Researcher: The target is a pentapeptide repeat-containing protein from Halococcaceae.

Target sequence: MDGAYLPNVSIGSSLSFADCTLRNACLTNATLRNADCSRADLSRANCTGCDFSDSVLDATCLDRATLDGADLSHVSGAEVTLVGATLVGADLSHARFEDADLSDAD

Starting binder: QSPEGAAEIALELKESNLRRIDEAGLGDKNDQTIRDIRDIFDDLVEKAKKGEDAAKALDDAADKIKAKLKNRPEIRKLILKD

A model of the two together, with the target as the first chain:
């Protein structure tokens, strides 16, 4: 599943993405609004411009991910890790990141 | 964009959700509901491989799964977000 390439896909389906492994995935401009991504591994994924609004990212690994321009508004992100991630221009309005690790994040 | 990439996500959805059902002790292979869900995921994977609209395919699969789980809330809560 590593290295999946899915730019511009709308995947905000009711189906749970919990526990999915999507390392190095290309998800540029994907829509994952109101998605359950709990415990998913999105390390090194390219999420440039992704819409994660209203999603659950609890314990999701986004280390080294690119989230530039992503919409992370209203996200639940308890224990999310974003070590080394980039978030230039990302929208974090009303996001909750309890116990998050943002070490070296931009 | 890529049918291969969409198929990989569809497969990961299938594997992760069926595993979650199994880990909850609800994955009896003789359970017709579990068989139906597996078939719906298999159809999703095939549509992704053929390059069909991934978003539409995911929504259709979710709708079919919702219908199959109408009377199985113990399974529904594991693989569907409200």
């Amino acid at each position: 599943m590593d290295g999946a390439y899915l730019p511009n896909v709308s995947i905000g389906s009711s189906l749970s993405f919990a526990d999915c492994t999507l390392r190095n995935a290309c998800l540029t401009n994907a829509t994952l609004r109101n998605a359950d991504c709990s415990r998913a591994d999105l390390s090194r994924a390219n999420c440039t411009g992704c819409d994660f609004s209203d999603s659950v990212l609890d314990a999701t690994c986004l280390d080294r991910a690119t989230l530039d321009g992503a919409d992370l508004s209203h996200v639940s992100g308890a224990e999310v890790t974003l070590v080394g991630a980039t978030l230039v221009g990302a929208d974090l309005s009303h996001a909750r990141f309890e116990d998050a690790d943002l070490s070296d994040a931009d | 964009q890529s049918p291969e990439g969409a198929a990989e996500i569809a497969l990961e959805l299938k594997e992760s959700n069926l595993r979650r059902i199994d880990e909850a002790g609800l994955g009896d292979k003789n359970d017709q509901t579990i068989r139906d869900i597996r078939d719906i995921f298999d159809d999703l994977v095939e549509k992704a491989k053929k390059g069909e609209d991934a978003a539409k395919a995911l929504d259709d699969a979710a709708d079919k799964i919702k219908a199959k789980l109408k009377n199985r809330p113990e399974i529904r809560k594991l693989i569907l977000k409200d």

Modeller: All structures and outcomes here are computed predictions, and none has been measured.

Researcher: What do L80Y and K81I do in the first round?

Modeller: Together they are expected to reduce affinity sharply. In the binder's tail, L80 rests against target S14 and L15, while K81 pairs backbones with S14, hydrogen-bonds to N34 and lies across N34, A35 and D36. The variant cannot be placed reliably. A bulkier ring or a branched side chain might unsettle the tail, but neither substitution is isolated.

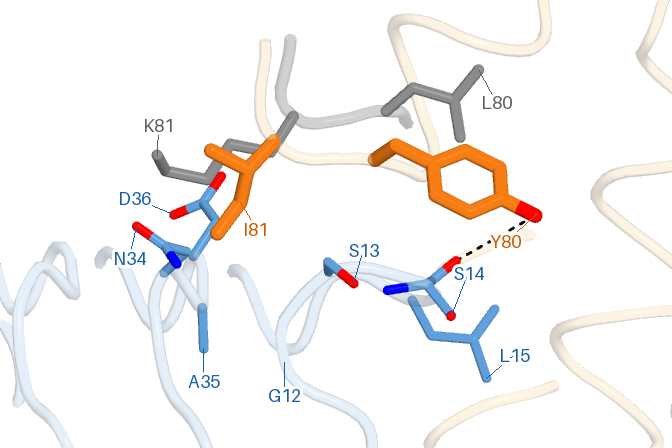
L80Y and K81I near target S14, L15 and N34, with old side chains gray, new ones orange and target residues blue. Dashes in these pictures mark polar contacts in a single prediction; the text goes by what most predictions agree on, which may be fewer bonds.

Researcher: And S2L with I9L?

Modeller: Affinity is expected to stay about the same, so the starting design remains the incumbent. Binder S2 only grazes the target, and leucine there finds no lasting contact. In helix 1, L9 keeps target L6 and L22 and trades A4 for F17, suggesting that this hydrophobic patch accepts either isomer.

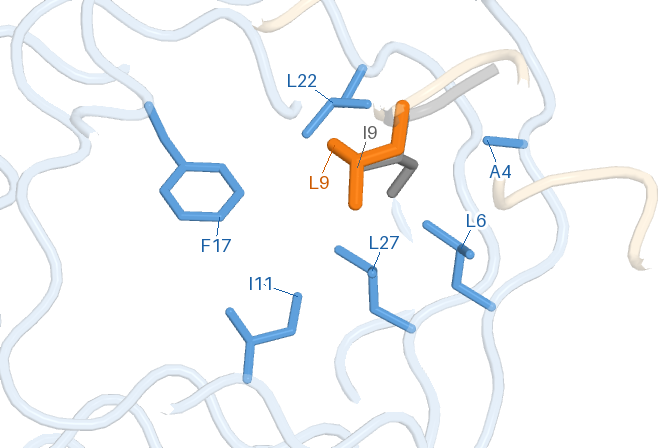
I9L beside target A4, L6, F17 and L22.

Researcher: What about K81P alone?

Modeller: A large reduction in affinity is expected, and the binding mode becomes uncertain. Proline lacks an amide hydrogen and constrains the chain, so it plausibly disrupts the backbone pairing that K81 makes with target S14.

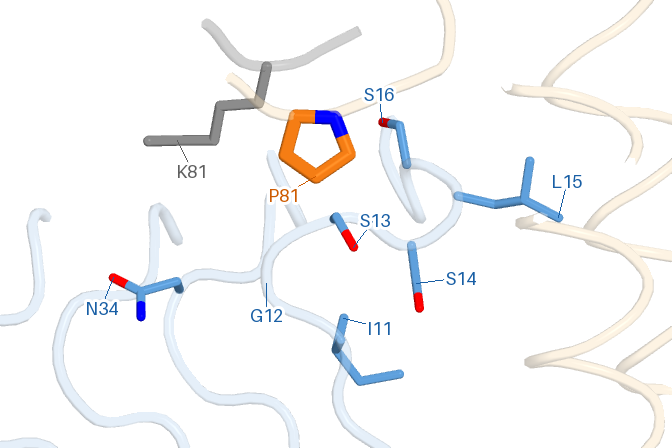
K81P near target S14 and N34.

Researcher: How do E12I and S16W fare in helix 1?

Modeller: They are expected to reduce affinity. Binder E12 lies against target M1, C20 and T21 and hydrogen-bonds to the T21 backbone, while binder S16 skims A18, D19 and C20. No dependable arrangement emerges for the variant. Isoleucine's side chain cannot hydrogen-bond, and tryptophan may crowd the loop; either could matter.

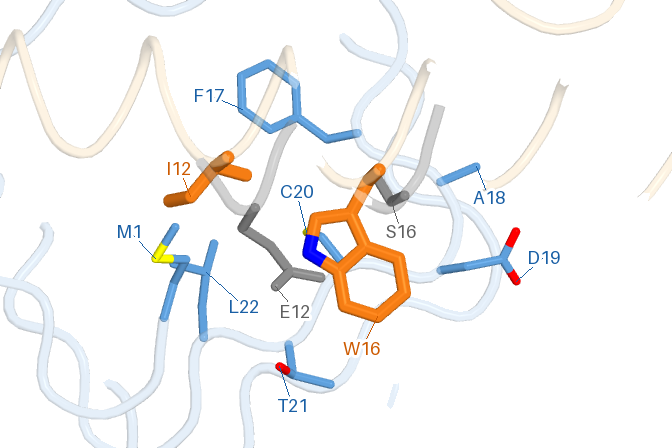
E12I and S16W facing target A18, D19, C20 and T21.

Researcher: Next are E12S and R20K.

Modeller: This pair is also expected to reduce affinity, with no clear docking. Binder R20, in helix 1, forms a salt bridge with target D19 and a hydrogen bond to the A18 backbone, despite the like charge of target R39 nearby. Lysine keeps the charge but may not serve both partners, and serine may fall short of target T21.

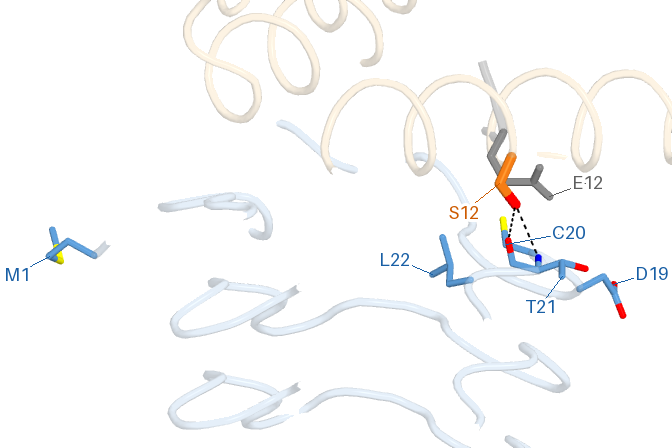
E12S near target C20 and T21.

Researcher: What happens with L80F?

Modeller: Expect it to reduce affinity. Leucine's fit against target S14 and L15 gives way to an uncertain complex. Phenylalanine is hydrophobic too, so the difficulty is probably size or shape.

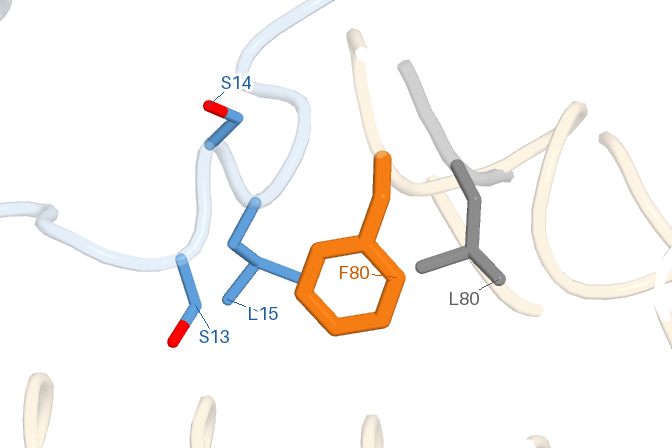
L80F beside target S14 and L15.

Researcher: And R20N with A55S?

Modeller: Reduced affinity is expected, so the starting design still stands. Binder A55, in helix 3, touches target S10, but the variant's contacts cannot be read with confidence. Short, neutral asparagine cannot replace the salt bridge to target D19, which makes it a suspect, though this round cannot separate the substitutions.

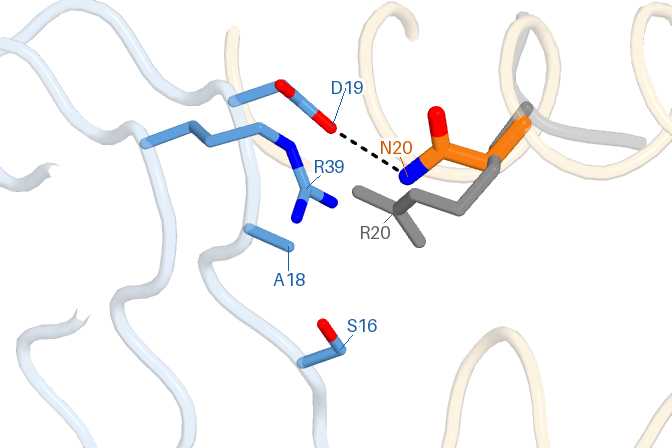
R20N near target A18, D19 and R39.

Researcher: What about A55S with L58V?

Modeller: These are expected to enhance affinity, and both enter the incumbent. Binder S55 keeps alanine's contact with target S10 and adds a hydrogen bond to its backbone, while the smaller V58 still meets target I11. Elsewhere, binder Q1 reaches target L6, binder S2 pairs backbones with target Y5, and binder D59 meets target S13. The credit is shared, but serine's acceptability here points further toward R20N in the previous round.

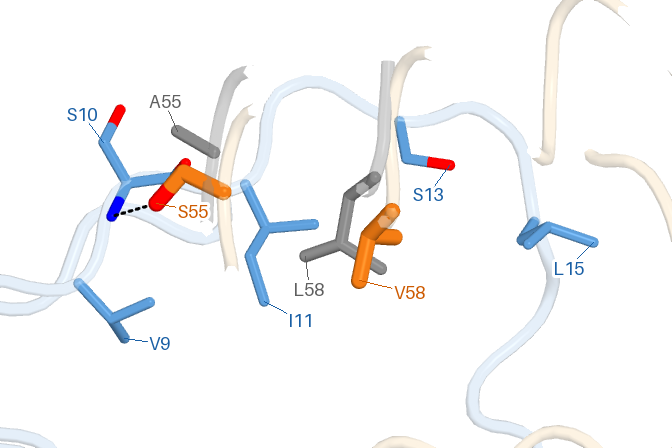
A55S and L58V against target S10 and I11.

Researcher: Then come E8F and K81H.

Modeller: The pair is expected to enhance affinity and is carried forward. In helix 1, F8 retains glutamate's contact with target M1 and extends to L22, a natural partner for an aromatic ring. Binder I9 also picks up target F17. H81 preserves the backbone pairing with target S14 and the contact with N34, A35 and D36, but drops the hydrogen bond to N34, which therefore seems dispensable.

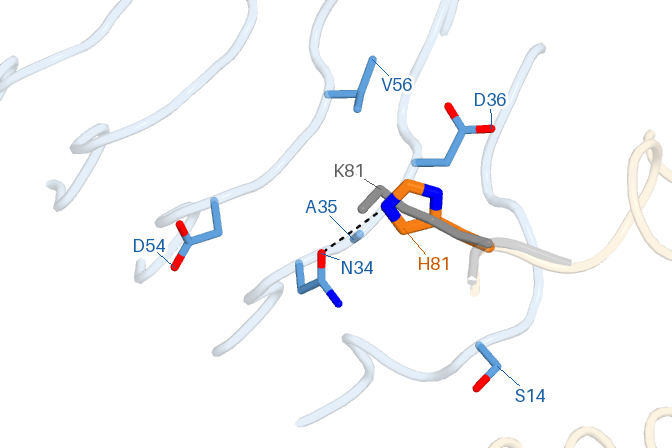
K81H near target S14, N34, A35 and D36.

Researcher: How do F41I and I79T compare with that incumbent?

Modeller: They are expected to reduce affinity greatly. Binder F41 reaches target L15 from helix 2, whereas the shorter isoleucine holds no stable contact. In helix 4, T79 keeps isoleucine's backbone bond to target S16. Lost cover for L15 is a plausible cause, although a more polar residue at 79 could contribute.

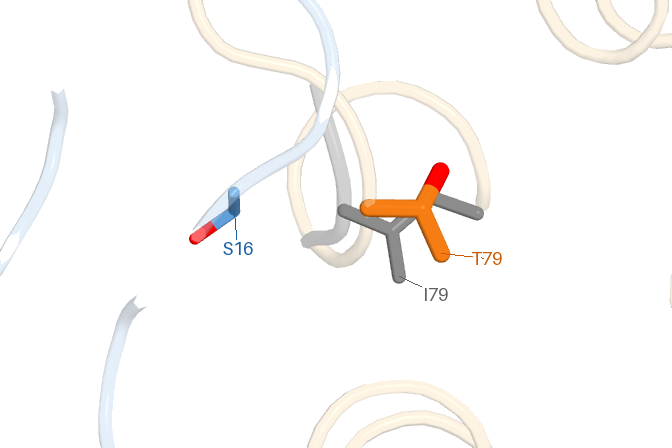
I79T beside target S16.

Researcher: What about L13I with K66L?

Modeller: A steep reduction in affinity is expected. In helix 1, I13 touches target F17 just as leucine does. In helix 3, L66 gives up lysine's hydrogen bond to target S14 and gains no lasting partner. That is the visible loss, but isoleucine's branching near the backbone might also strain the fit.

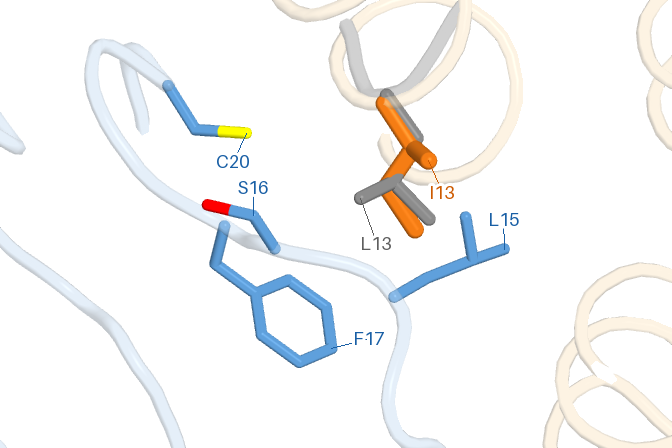
L13I near target L15 and F17.

Researcher: And S2T?

Modeller: It is expected to leave affinity essentially unchanged and is not kept. Threonine maintains the backbone pairing with target Y5 and adds some contact with that residue, to no evident benefit.

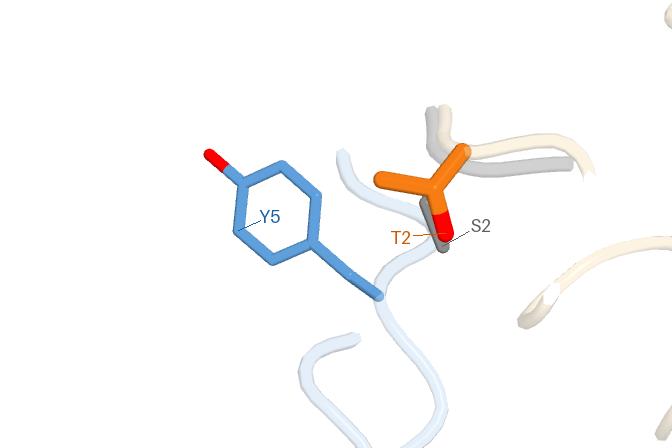
S2T beside target Y5.

Researcher: What do E4M and E12H do?

Modeller: They are expected to reduce affinity substantially, leaving the binder's placement unresolved. Binder E4, in helix 1, only brushes target M1, whereas E12 bonds to the target's T21 backbone. Histidine's failure to mimic glutamate is the likelier explanation, though it is not isolated.

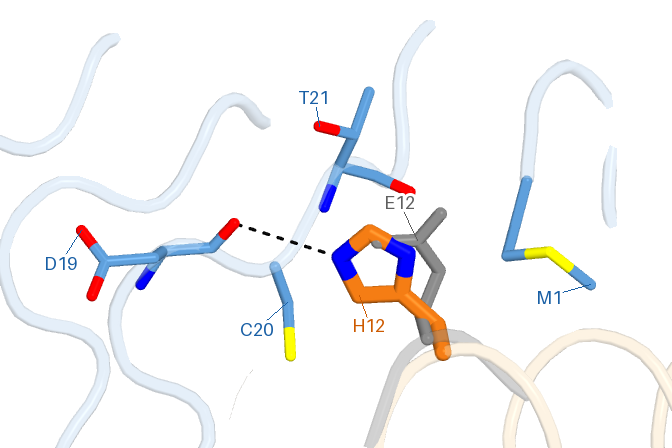
E12H near target C20 and T21.

Researcher: Next is L80E.

Modeller: Here a large reduction in affinity is expected. Glutamate loses target L15 and scarcely reaches S14, and binder K66 loses its bond to S14. A charge probably suits this hydrophobic neighbour poorly. Taken with the aromatic variants, this suggests that position 80 needs both leucine's shape and its nonpolar character.

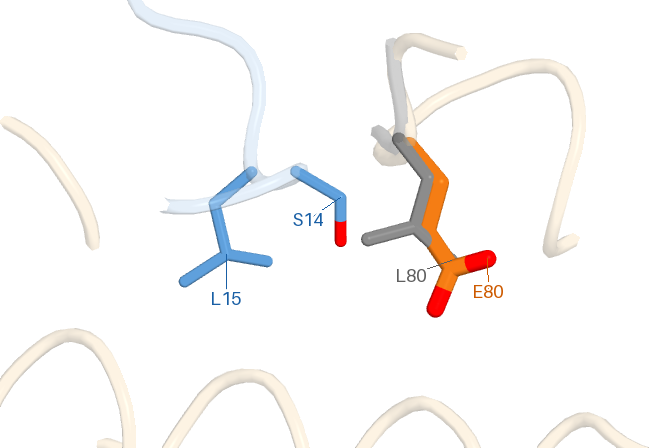
L80E beside target S14 and L15.

Researcher: How about Q1S with D59N?

Modeller: They are expected to enhance affinity and join the incumbent. Binder S1 touches target L6, as glutamine does. In helix 3, D59 hardly meets target S13, but N59 hydrogen-bonds to the backbone of S10, G12 and S13. Its amide can donate to carbonyls, which a carboxylate cannot, so it probably drives the gain. Binder A62 leaves target L15 as binder L13 reaches it. The bond from binder K66 to target S14 also goes, so its loss alone may not explain the earlier setbacks.

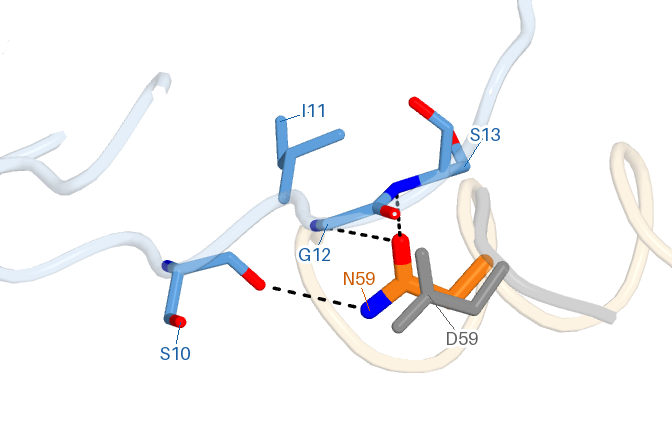
D59N against target S10, G12 and S13.

Researcher: And E12D with R20K?

Modeller: Although both charges are preserved, this is expected to reduce affinity severely, and no trustworthy complex results. Aspartate may be too short for the target's T21 backbone, and lysine lacks the branched head with which arginine engages target A18 and D19. Geometry seems to matter at one position or both.

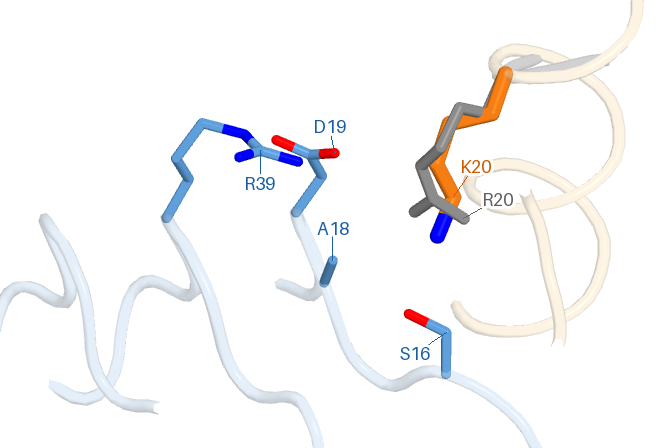
R20K near target A18, D19 and R39.

Researcher: What does A62G do?

Modeller: It is expected to enhance affinity markedly and becomes the incumbent. In helix 3, alanine presses against target S13, while glycine only grazes S13 and L15, and binder I65 now reaches L15. Glycine usually destabilizes helices, but removing the methyl group may let this one settle closer to the target.

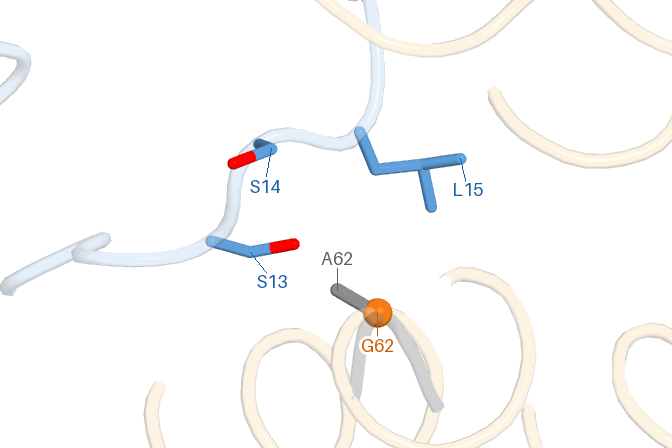
A62G near target S13 and L15.

Researcher: Which design is best overall?

Modeller: This last one, carrying Q1S, E8F, A55S, L58V, D59N, A62G and K81H. It has a confidently modelled interface and is expected to bind far more tightly than the starting design.

Final binder: SSPEGAAFIALELKESNLRRIDEAGLGDKNDQTIRDIRDIFDDLVEKAKKGEDASKAVNDAGDKIKAKLKNRPEIRKLILHD

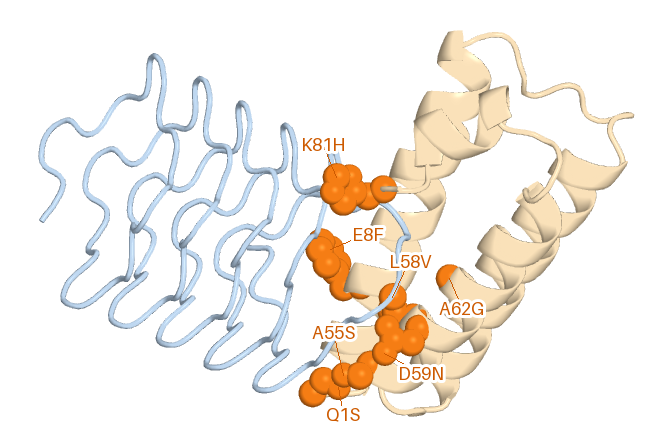
The final complex, with the target pale blue, the binder pale orange and side chains that differ from the start as orange spheres.

Researcher: So what does this target want from a binder?

Modeller: The predictions favor hydrophobic cover for its loops, combined with hydrogen bonds to their backbone. Binder F8 and I9 cover the patch formed by target A4, L6, F17 and L22, while binder L13, F41, I65 and L80 surround target L15. Along target S10 to S13, helix 3 does best with compact side chains: serine at 55 and asparagine at 59 for hydrogen bonding, valine at 58 against target I11, and glycine at 62 for room.

They also favor keeping binder E12 for target T21 and binder R20 for target A18 and D19, although those positions change only in paired substitutions. The tail should stay free to pair backbones with target S14 and S16, with histidine or lysine at 81. Avoid proline there, aromatic or acidic residues at 80, and the assumption that matching a charge preserves a contact.